Scientist: The target is glutathione S-transferase: MRLFFYPHACSMAIHIALKETGQEFDTEFVDLSTKVTGSGLDYLKINPKGAVPALGLENGKVITEVTTILTYLADLVPEKNLIPKSSSFERYEMMSLLSFISMDIHKNFSAFFYKEKIDSWIEVSKHKLSRSFDFIENKLQSNQYLNGNEISIADFYFFVMLHWCDYFSIDLEKWPKILNLKYNLGKRSSVQEVLKFESSIVL

The starting design is an 84-residue minibinder: SRAERALRKLQRKVEKLIAANDDEAVNRNARKKLQAVTDAVLDPGVSSADVKYEINHLRIFVKFNYPDFDEDVSAAFRELHLLF

Modelled complex:
């Protein structure tokens, strides 16, 4: 398998998942401004949407979108319980949680990444992030992870969202359970290895 | 040393961005991250990987929080990063 990535982008969730699932993989940098890969390929021929992540399979097929790639990887190792079984109701609760992270958390970072800062967009985004974090904080209760006391693919995605909070001065003190989750996820060898590898890439 | 000269150049460019910006929360965070880079570069007990992490972490923060971030600043980050 080959992960097409950009350092510290949402592709990091897939990078963490590849480590956590024990897959053999290589990585390929994508220059998001030129759409040329580190090996000189036209990235638009690999993923016409021009975004990372993309996961290239050995059969030549390509999977795109964070939640879909995470689900695929988790299903390769059902014994690790990274996702509920496909026949269960709990599977749809996980899909709902992943959609919430994607639509109600991840999407609300767009204003912060945009080069031209639009104050009203940033303020609406901060408000929506705050409401989303309020929901997650309440959902955690006494659980160690987002989906209970076992780590799941939702935690991999959410960690990257929490990592971005550092870049945009979003203070997590209001959400002590989320802050504790970020700390505990940050101690995992998979997360530390991915952060070090992606930070080694000179931009 | 070469690393110390590159560090001083980076410090000067980041402080120039801070001086031109009036968001004190952003400025305070930038100074905190710049101090983390400084401490990592100057401590021979800190691994190459950990130094690179601090440099990159500050670069991303400065890129997205300072409108005056440009190629001149980016080159100062790159110069320091390449030494580790």
């Amino acid at each position: 398998m080959r992960l097409f990535f950009y350092p510290h982008a949402c592709s990091m969730a897939i990078h963490i998942a590849l480590k956590e699932t024990g897959q053999e993989f290589d990585t390929e940098f994508v220059d998001l401004s030129t759409k040329v890969t580190g090996s000189g390929l036209d990235y638009l021929k690999i993923n016409p949407k021009g975004a990372v992540p993309a996961l290239g399979l050995e059969n030549g097929k390509v999977i795109t979108e964070v939640t879909t790639i995470l689900t695929y990887l988790a299903d390769l190792v059902p014994e690790k319980n990274l996702i509920p079984k496909s026949s269960s109701f709990e599977r749809y609760e996980m899909m709902s949680l992943l959609s919430f992270i994607s639509m109600d958390i991840h999407k609300n970072f767009s204003a912060f990444f945009y080069k031209e800062k639009i104050d009203s967009w940033i303020e609406v985004s901060k408000h929506k992030l705050s409401r989303s974090f309020d929901f997650i904080e309440n959902k955690l209760q006494s659980n160690q992870y987002l989906n209970g006391n076992e780590i799941s693919i939702a935690d991999f995605y959410f960690f990257v969202m929490l990592h971005w909070c550092d870049y945009f001065s979003i203070d997590l003190e209001k959400w002590p359970k989320i802050l504790n989750l970020k700390y505990n996820l940050g101690k995992r060898s998979s997360v530390q290895e991915v952060l070090k590898f992606e930070s080694s890439i000179v931009l | 040393s070469r690393a110390e000269r590159a560090l001083r150049k980076l410090q000067r460019k980041v402080e120039k961005l801070i001086a031109a910006n009036d968001d004190e929360a952003v400025n305070r965070n930038a100074r905190k991250k710049l101090q983390a880079v400084t401490d990592a570069v100057l401590d021979p007990g800190v691994s190459s990987a950990d130094v690179k992490y601090e440099i990159n972490h500050l670069r991303i923060f400065v890129k997205f929080n300072y409108p005056d971030f440009d190629e001149d600043v980016s080159a100062a980050f790159r110069e320091l990063h390449l030494l580790f």

How does it sit?

Colleague: Its third helix lies across the target's His8, Tyr167 and Ser199, while its fourth meets the target's tail at Val202. Structures and outcomes here are all computed, not measured, with each effect drawn from comparing predicted interfaces.

Scientist: The first step is S74T, at a fourth-helix serine with no steady target contact. Which way would predicted binding move?

Colleague: It stays about level. Threonine makes no steady contact either, so the starting design remains the incumbent, our best so far.

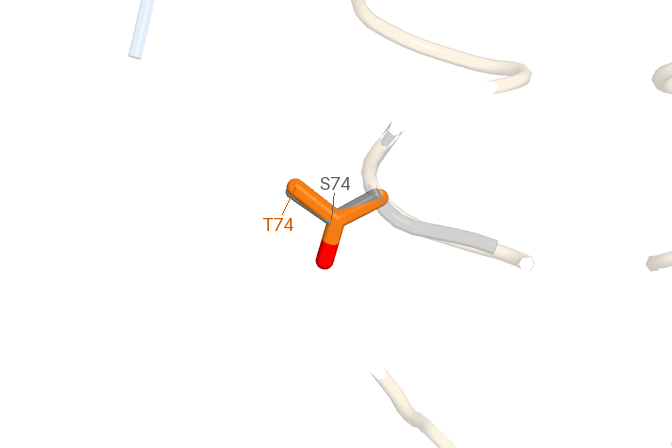
S74T, with no target residue near enough to draw; close-ups show old side chains gray, new ones orange and target residues blue. The close-ups each come from a single predicted structure, whose polar contacts are dashed; a bond that most other predictions lack is treated as absent in the text.

Scientist: Take K33M with F61K. Binder Lys33 grazes target Asp166, and binder Phe61 rests on target Tyr167. Is this a weaker predicted binder?

Colleague: No, a stronger one, and both replacements carry forward. Met33 still only grazes Asp166. Lys61 keeps the packing and hydrogen-bonds to target Ser169 and Tyr167's backbone, although binder Asn29 loses its Ser169 bond. Lysine's polar tip plausibly helps, but neither replacement is tested alone.

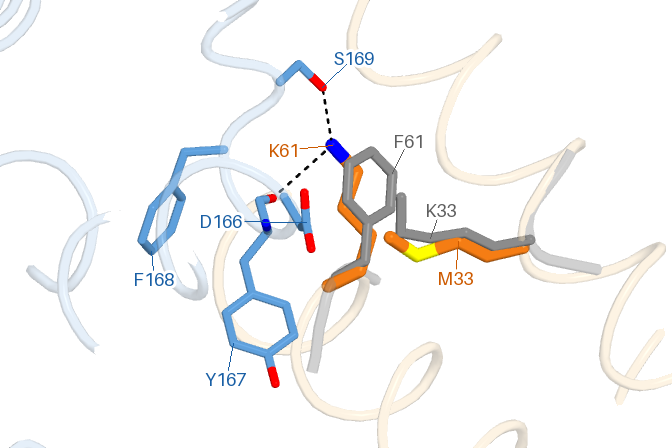
F61K and K33M beside target Asp166, Tyr167 and Ser169.

Scientist: In N29A with I60V, binder Asn29 brushes target Asp166 and Ser169, while Ile60 packs against target His8 and Tyr167. Is the variant predicted to bind less well than the incumbent?

Colleague: Yes, far less well. Ala29 brushes only Ser169, and the shorter Val60 misses His8. Either loss could contribute.

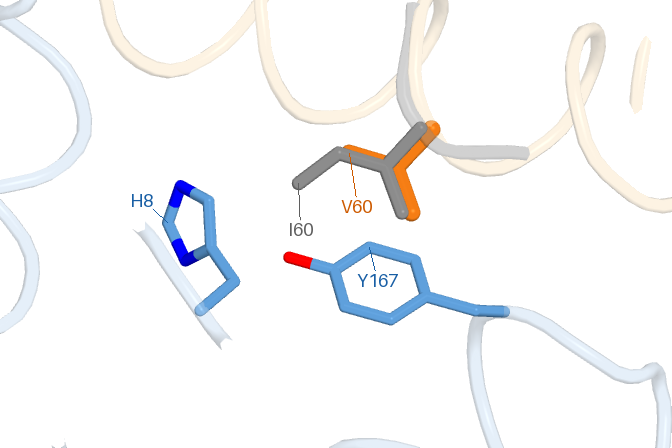
I60V beside target His8 and Tyr167.

Scientist: Binder His57 lies against target Asp166 and Tyr167, and Arg59 against target Leu203. After H57T and R59F, does predicted binding go down?

Colleague: Yes, it goes down. Phe59 keeps Leu203, but Thr57 loses Asp166, and neighboring contacts rearrange. Threonine may be too short, though the effects aren't separable.

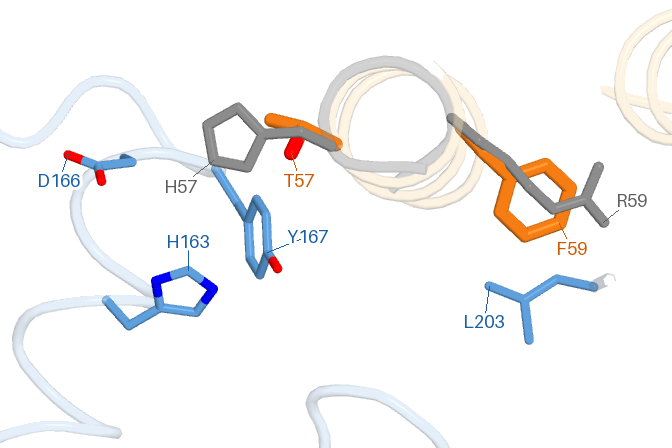
H57T and R59F near target Asp166, Tyr167 and Leu203.

Scientist: Consider F64K with N65T. Binder Phe64 meets target Phe113 and Phe168, and its backbone bonds to target Lys117; binder Asn65 bonds to target Tyr167's backbone. Is this a predicted downgrade?

Colleague: Yes, a large one, with no reliable pose. Putting charge in an aromatic patch and shortening a hydrogen-bonding side chain are both plausible causes.

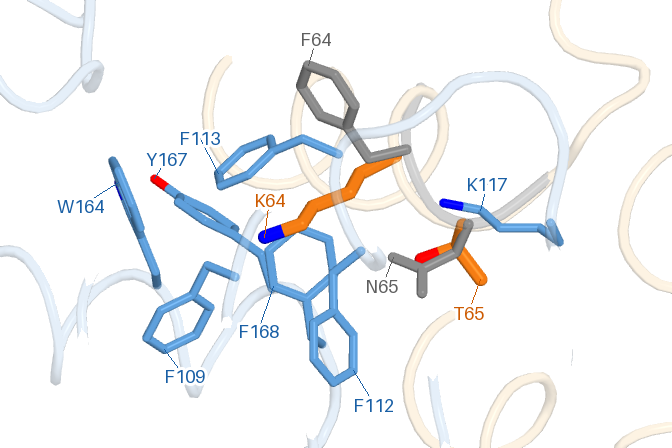
F64K and N65T overlaid on the earlier pose, near target Phe113, Tyr167 and Phe168.

Scientist: How would you label the predicted effect of D50E with H57N? Binder Asp50 skims target Lys196, and His57 touches target Asp166 and Tyr167.

Colleague: Strongly detrimental. Glu50 has no steady contact, Asn57 loses Asp166, and binder Phe64 loses its bond to target Lys117. Histidine's ring may fit better, though Glu50 could share the blame.

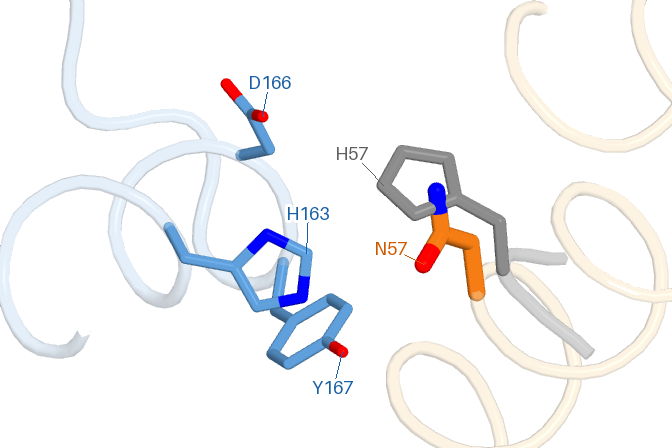
H57N near target His163, Asp166 and Tyr167.

Scientist: Binder Tyr53 covers target Leu195 and Ser199; Arg78 touches target Val202 and bonds to Leu203's backbone. Where do Y53R and R78F send predicted binding?

Colleague: Sharply downward, leaving no trustworthy placement. Arginine may suit the leucine poorly, and phenylalanine's ring cannot make that backbone bond.

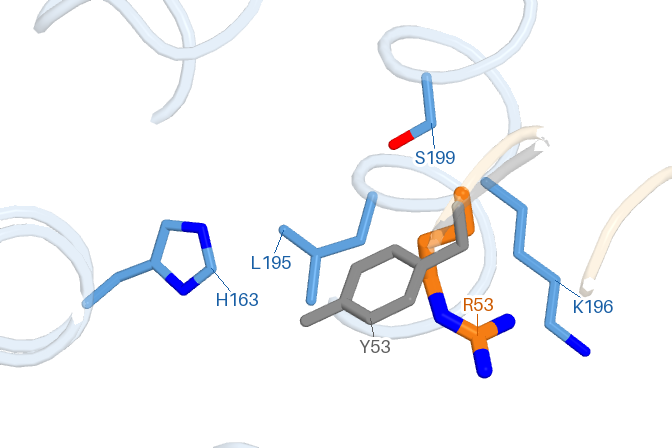
Y53R overlaid on the earlier pose, near target Leu195 and Ser199.

Scientist: Do R59K and I60L weaken predicted binding? Binder Arg59 leans on target Leu203, and Ile60 on target His8 and Tyr167.

Colleague: Yes, greatly. Lys59 bonds to Leu203's backbone and Leu60 keeps both partners, but binder Lys61 loses its bond to Tyr167's backbone, perhaps reflecting a shifted fit.

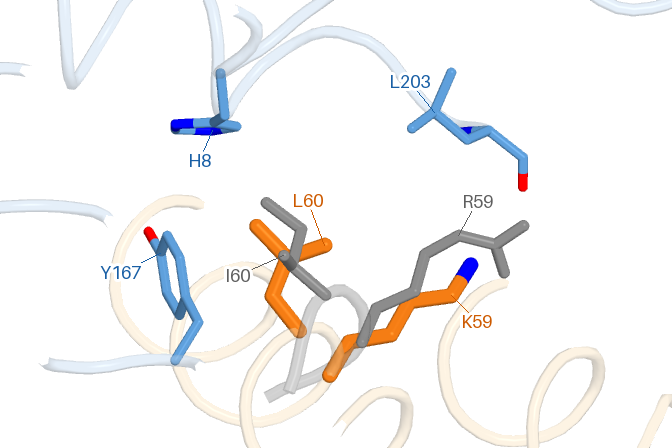
I60L and R59K beside target His8, Tyr167 and Leu203.

Scientist: Binder His57 contacts target Asp166 and Tyr167; Lys61 packs against Tyr167 and bonds to its backbone and to target Ser169. With H57R and K61Y, is binding expected to trail the incumbent's?

Colleague: Yes, by far. Both new residues touch only Tyr167. Losing the Asp166 contact and lysine's hydrogen bonds probably outweighs any benefit from added bulk.

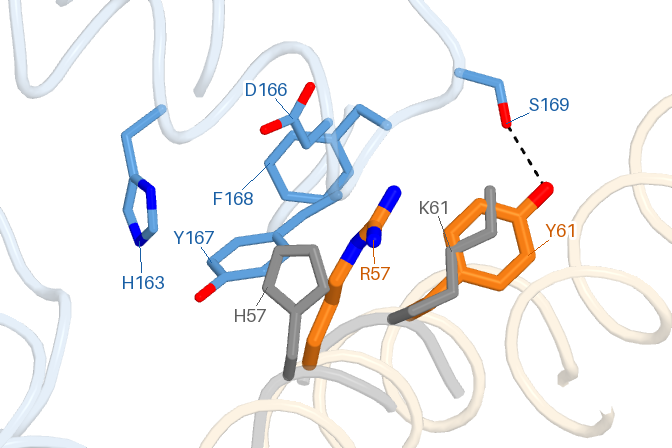
K61Y and H57R near target Asp166, Tyr167 and Ser169.

Scientist: Now I60L alone, changing the binder isoleucine against target His8 and Tyr167. Does predicted binding fall?

Colleague: Yes, steeply, so this replacement does damage without R59K. Leucine keeps both partners, yet binder Lys61 again loses its backbone bond to Tyr167. Different branching may disturb the seating.

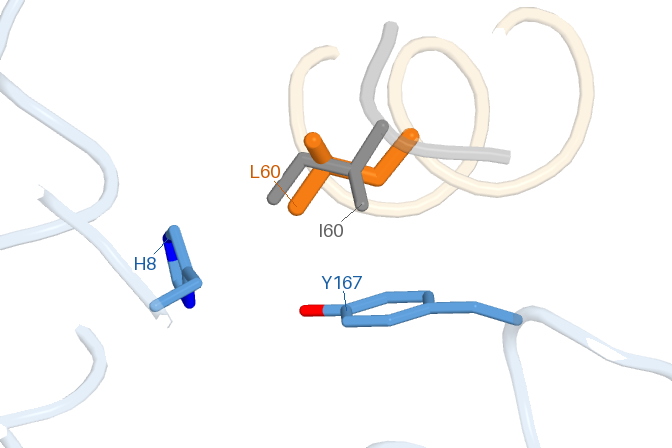
I60L beside target His8 and Tyr167.

Scientist: And I60F, at that same contact with target His8 and Tyr167: a predicted downgrade?

Colleague: No, essentially a lateral move, so Ile60 stays. Phenylalanine keeps both partners and adds target Tyr6 and Leu203, while binder Phe64 gains Tyr167. Shape seems to matter more than size here, and the extra contacts bring no clear gain.

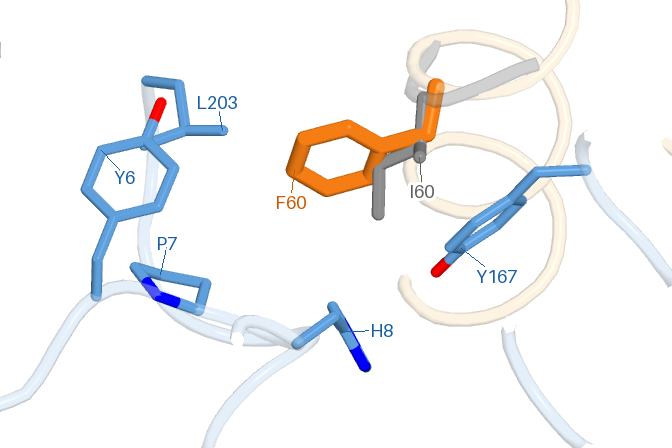
I60F among target Tyr6, His8, Tyr167 and Leu203.

Scientist: Binder Asn56 bonds to target His8 and Ser199's backbone, also packing against Ser199. Is N56Q predicted to be beneficial, detrimental or neutral?

Colleague: Beneficial, and it joins the incumbent. Glutamine keeps the His8 bond, switches its backbone bond to target Ile201, and packs against His8, Ser199 and Leu203. The extra methylene probably lets the amide reach farther along the target's tail.

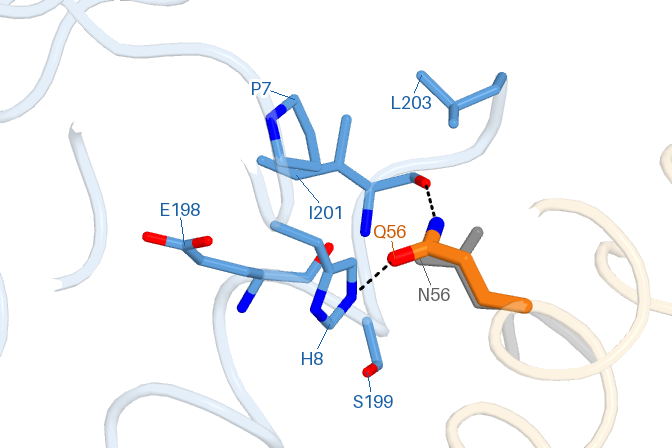
N56Q among target His8, Ser199, Ile201 and Leu203.

Scientist: Binder Ala49 touches target Lys196, and Tyr53 now meets target His163 and Ser199. Which way do A49R and Y53W move predicted binding?

Colleague: Far downward, with no dependable pose. Arginine could repel Lys196, or tryptophan could crowd its neighbors.

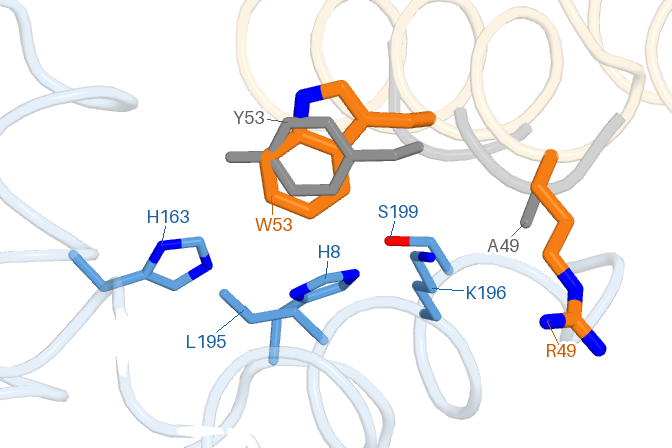
Y53W and A49R overlaid on the earlier pose, near target His163, Lys196 and Ser199.

Scientist: In K16R with N29D, binder Lys16 has no steady target contact, and Asn29 brushes target Asp166 and Ser169. Is predicted binding weaker?

Colleague: No, stronger, and the incumbent takes both. Arg16 still lacks steady contact, but Asp29 bonds to Ser169, and binder Lys61 adds a bond to Asp166's backbone. A carboxylate accepts hydrogen bonds well, which may explain the gain, though Asp29 isn't tested alone.

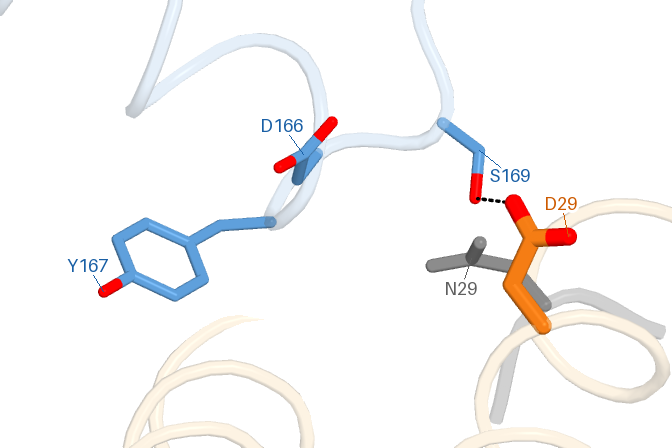
N29D near target Asp166, Tyr167 and Ser169.

Scientist: L82A trims the binder leucine resting on target Val202. Is it expected to bind less well?

Colleague: No, about as well, and Leu82 stays. Alanine loses the contact, while binder His81 picks up target Ser200. Leucine's packing appears dispensable.

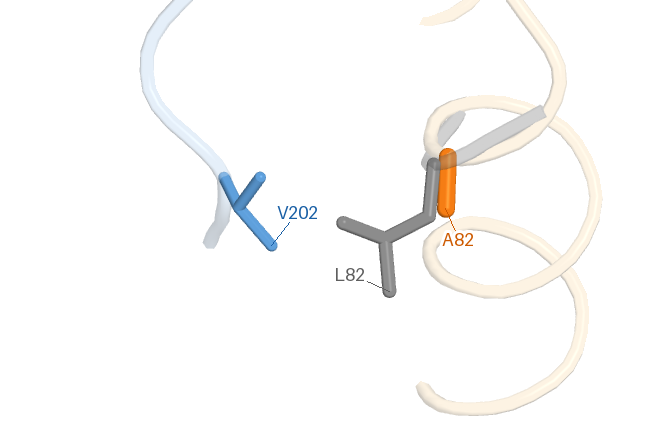
L82A near target Val202.

Scientist: Binder Gln56 contacts target His8, Ser199 and Leu203 and bonds to Ile201's backbone; Leu82 touches target Val202. After Q56Y and L82K, does predicted binding drop?

Colleague: Yes, it drops. Tyr56 adds target Pro7 but loses the backbone bond, and binder His57 trades its Asp166 contact for a bond to target Tyr167. Lys82 keeps Val202. I suspect the missing amide, though lysine may contribute.

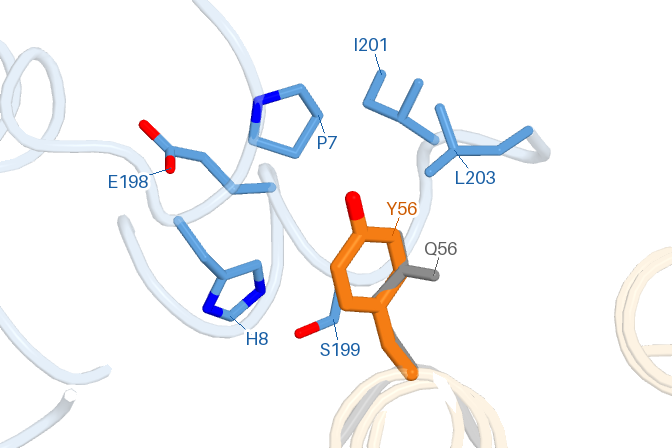
Q56Y among target Pro7, His8, Ser199, Ile201 and Leu203.

Scientist: Binder Lys52 lies against target Ser200. Should K52Y count as a predicted downgrade?

Colleague: Yes, a downgrade. Tyr52 touches both Ser199 and Ser200, but binder Tyr53 loses Ser199, so the new ring may displace its neighbor.

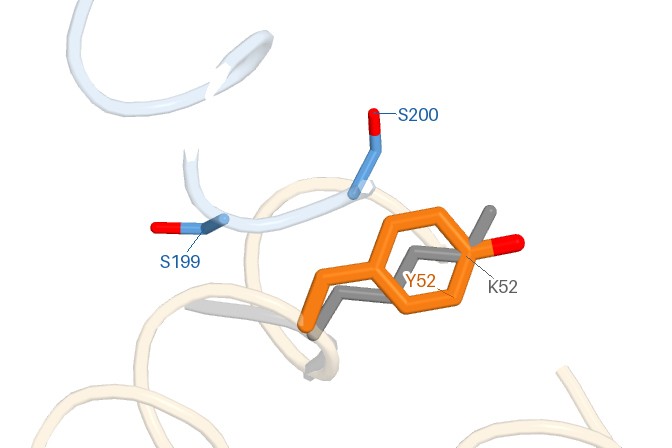
K52Y beside target Ser199 and Ser200.

Scientist: Which design is best overall?

Colleague: The one carrying K16R, N29D, K33M, N56Q and F61K, predicted to bind far better than the start, with a confidently modelled interface: SRAERALRKLQRKVERLIAANDDEAVNRDARKMLQAVTDAVLDPGVSSADVKYEIQHLRIKVKFNYPDFDEDVSAAFRELHLLF

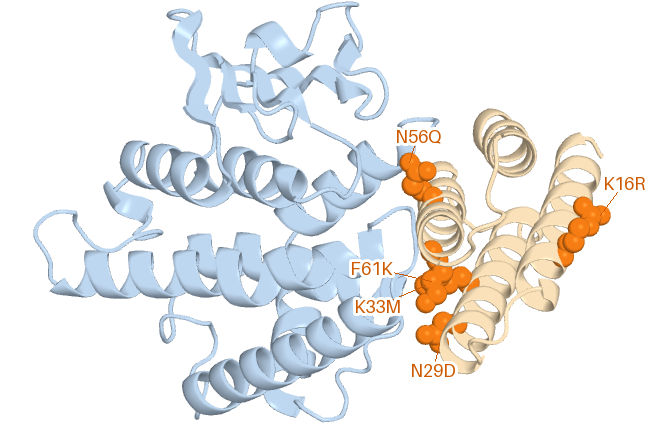
The final complex, target pale blue and binder pale orange, with side chains that differ from the start as orange spheres.

Scientist: So what does this target want from a binder?

Colleague: The predictions favor a third helix combining fitted packing with hydrogen bonds to exposed target backbone. On the binder, that means glutamine at 56 reaching the target's tail, isoleucine or phenylalanine at 60 against target His8 and Tyr167, and lysine at 61 bonding to the target's Asp166 to Ser169 stretch, supported by aspartate at 29.

They also favor keeping binder Tyr53, His57, Phe64, Asn65 and Arg78, although that evidence, like the case for Asp29 and Lys61, comes from paired replacements. Binder positions 74 and 82 tolerate threonine and alanine, respectively. Avoid leucine at 60 and tyrosine at 52, and be wary of valine at 60 or of trading the polar side chains at 56 and 61 for aromatic bulk.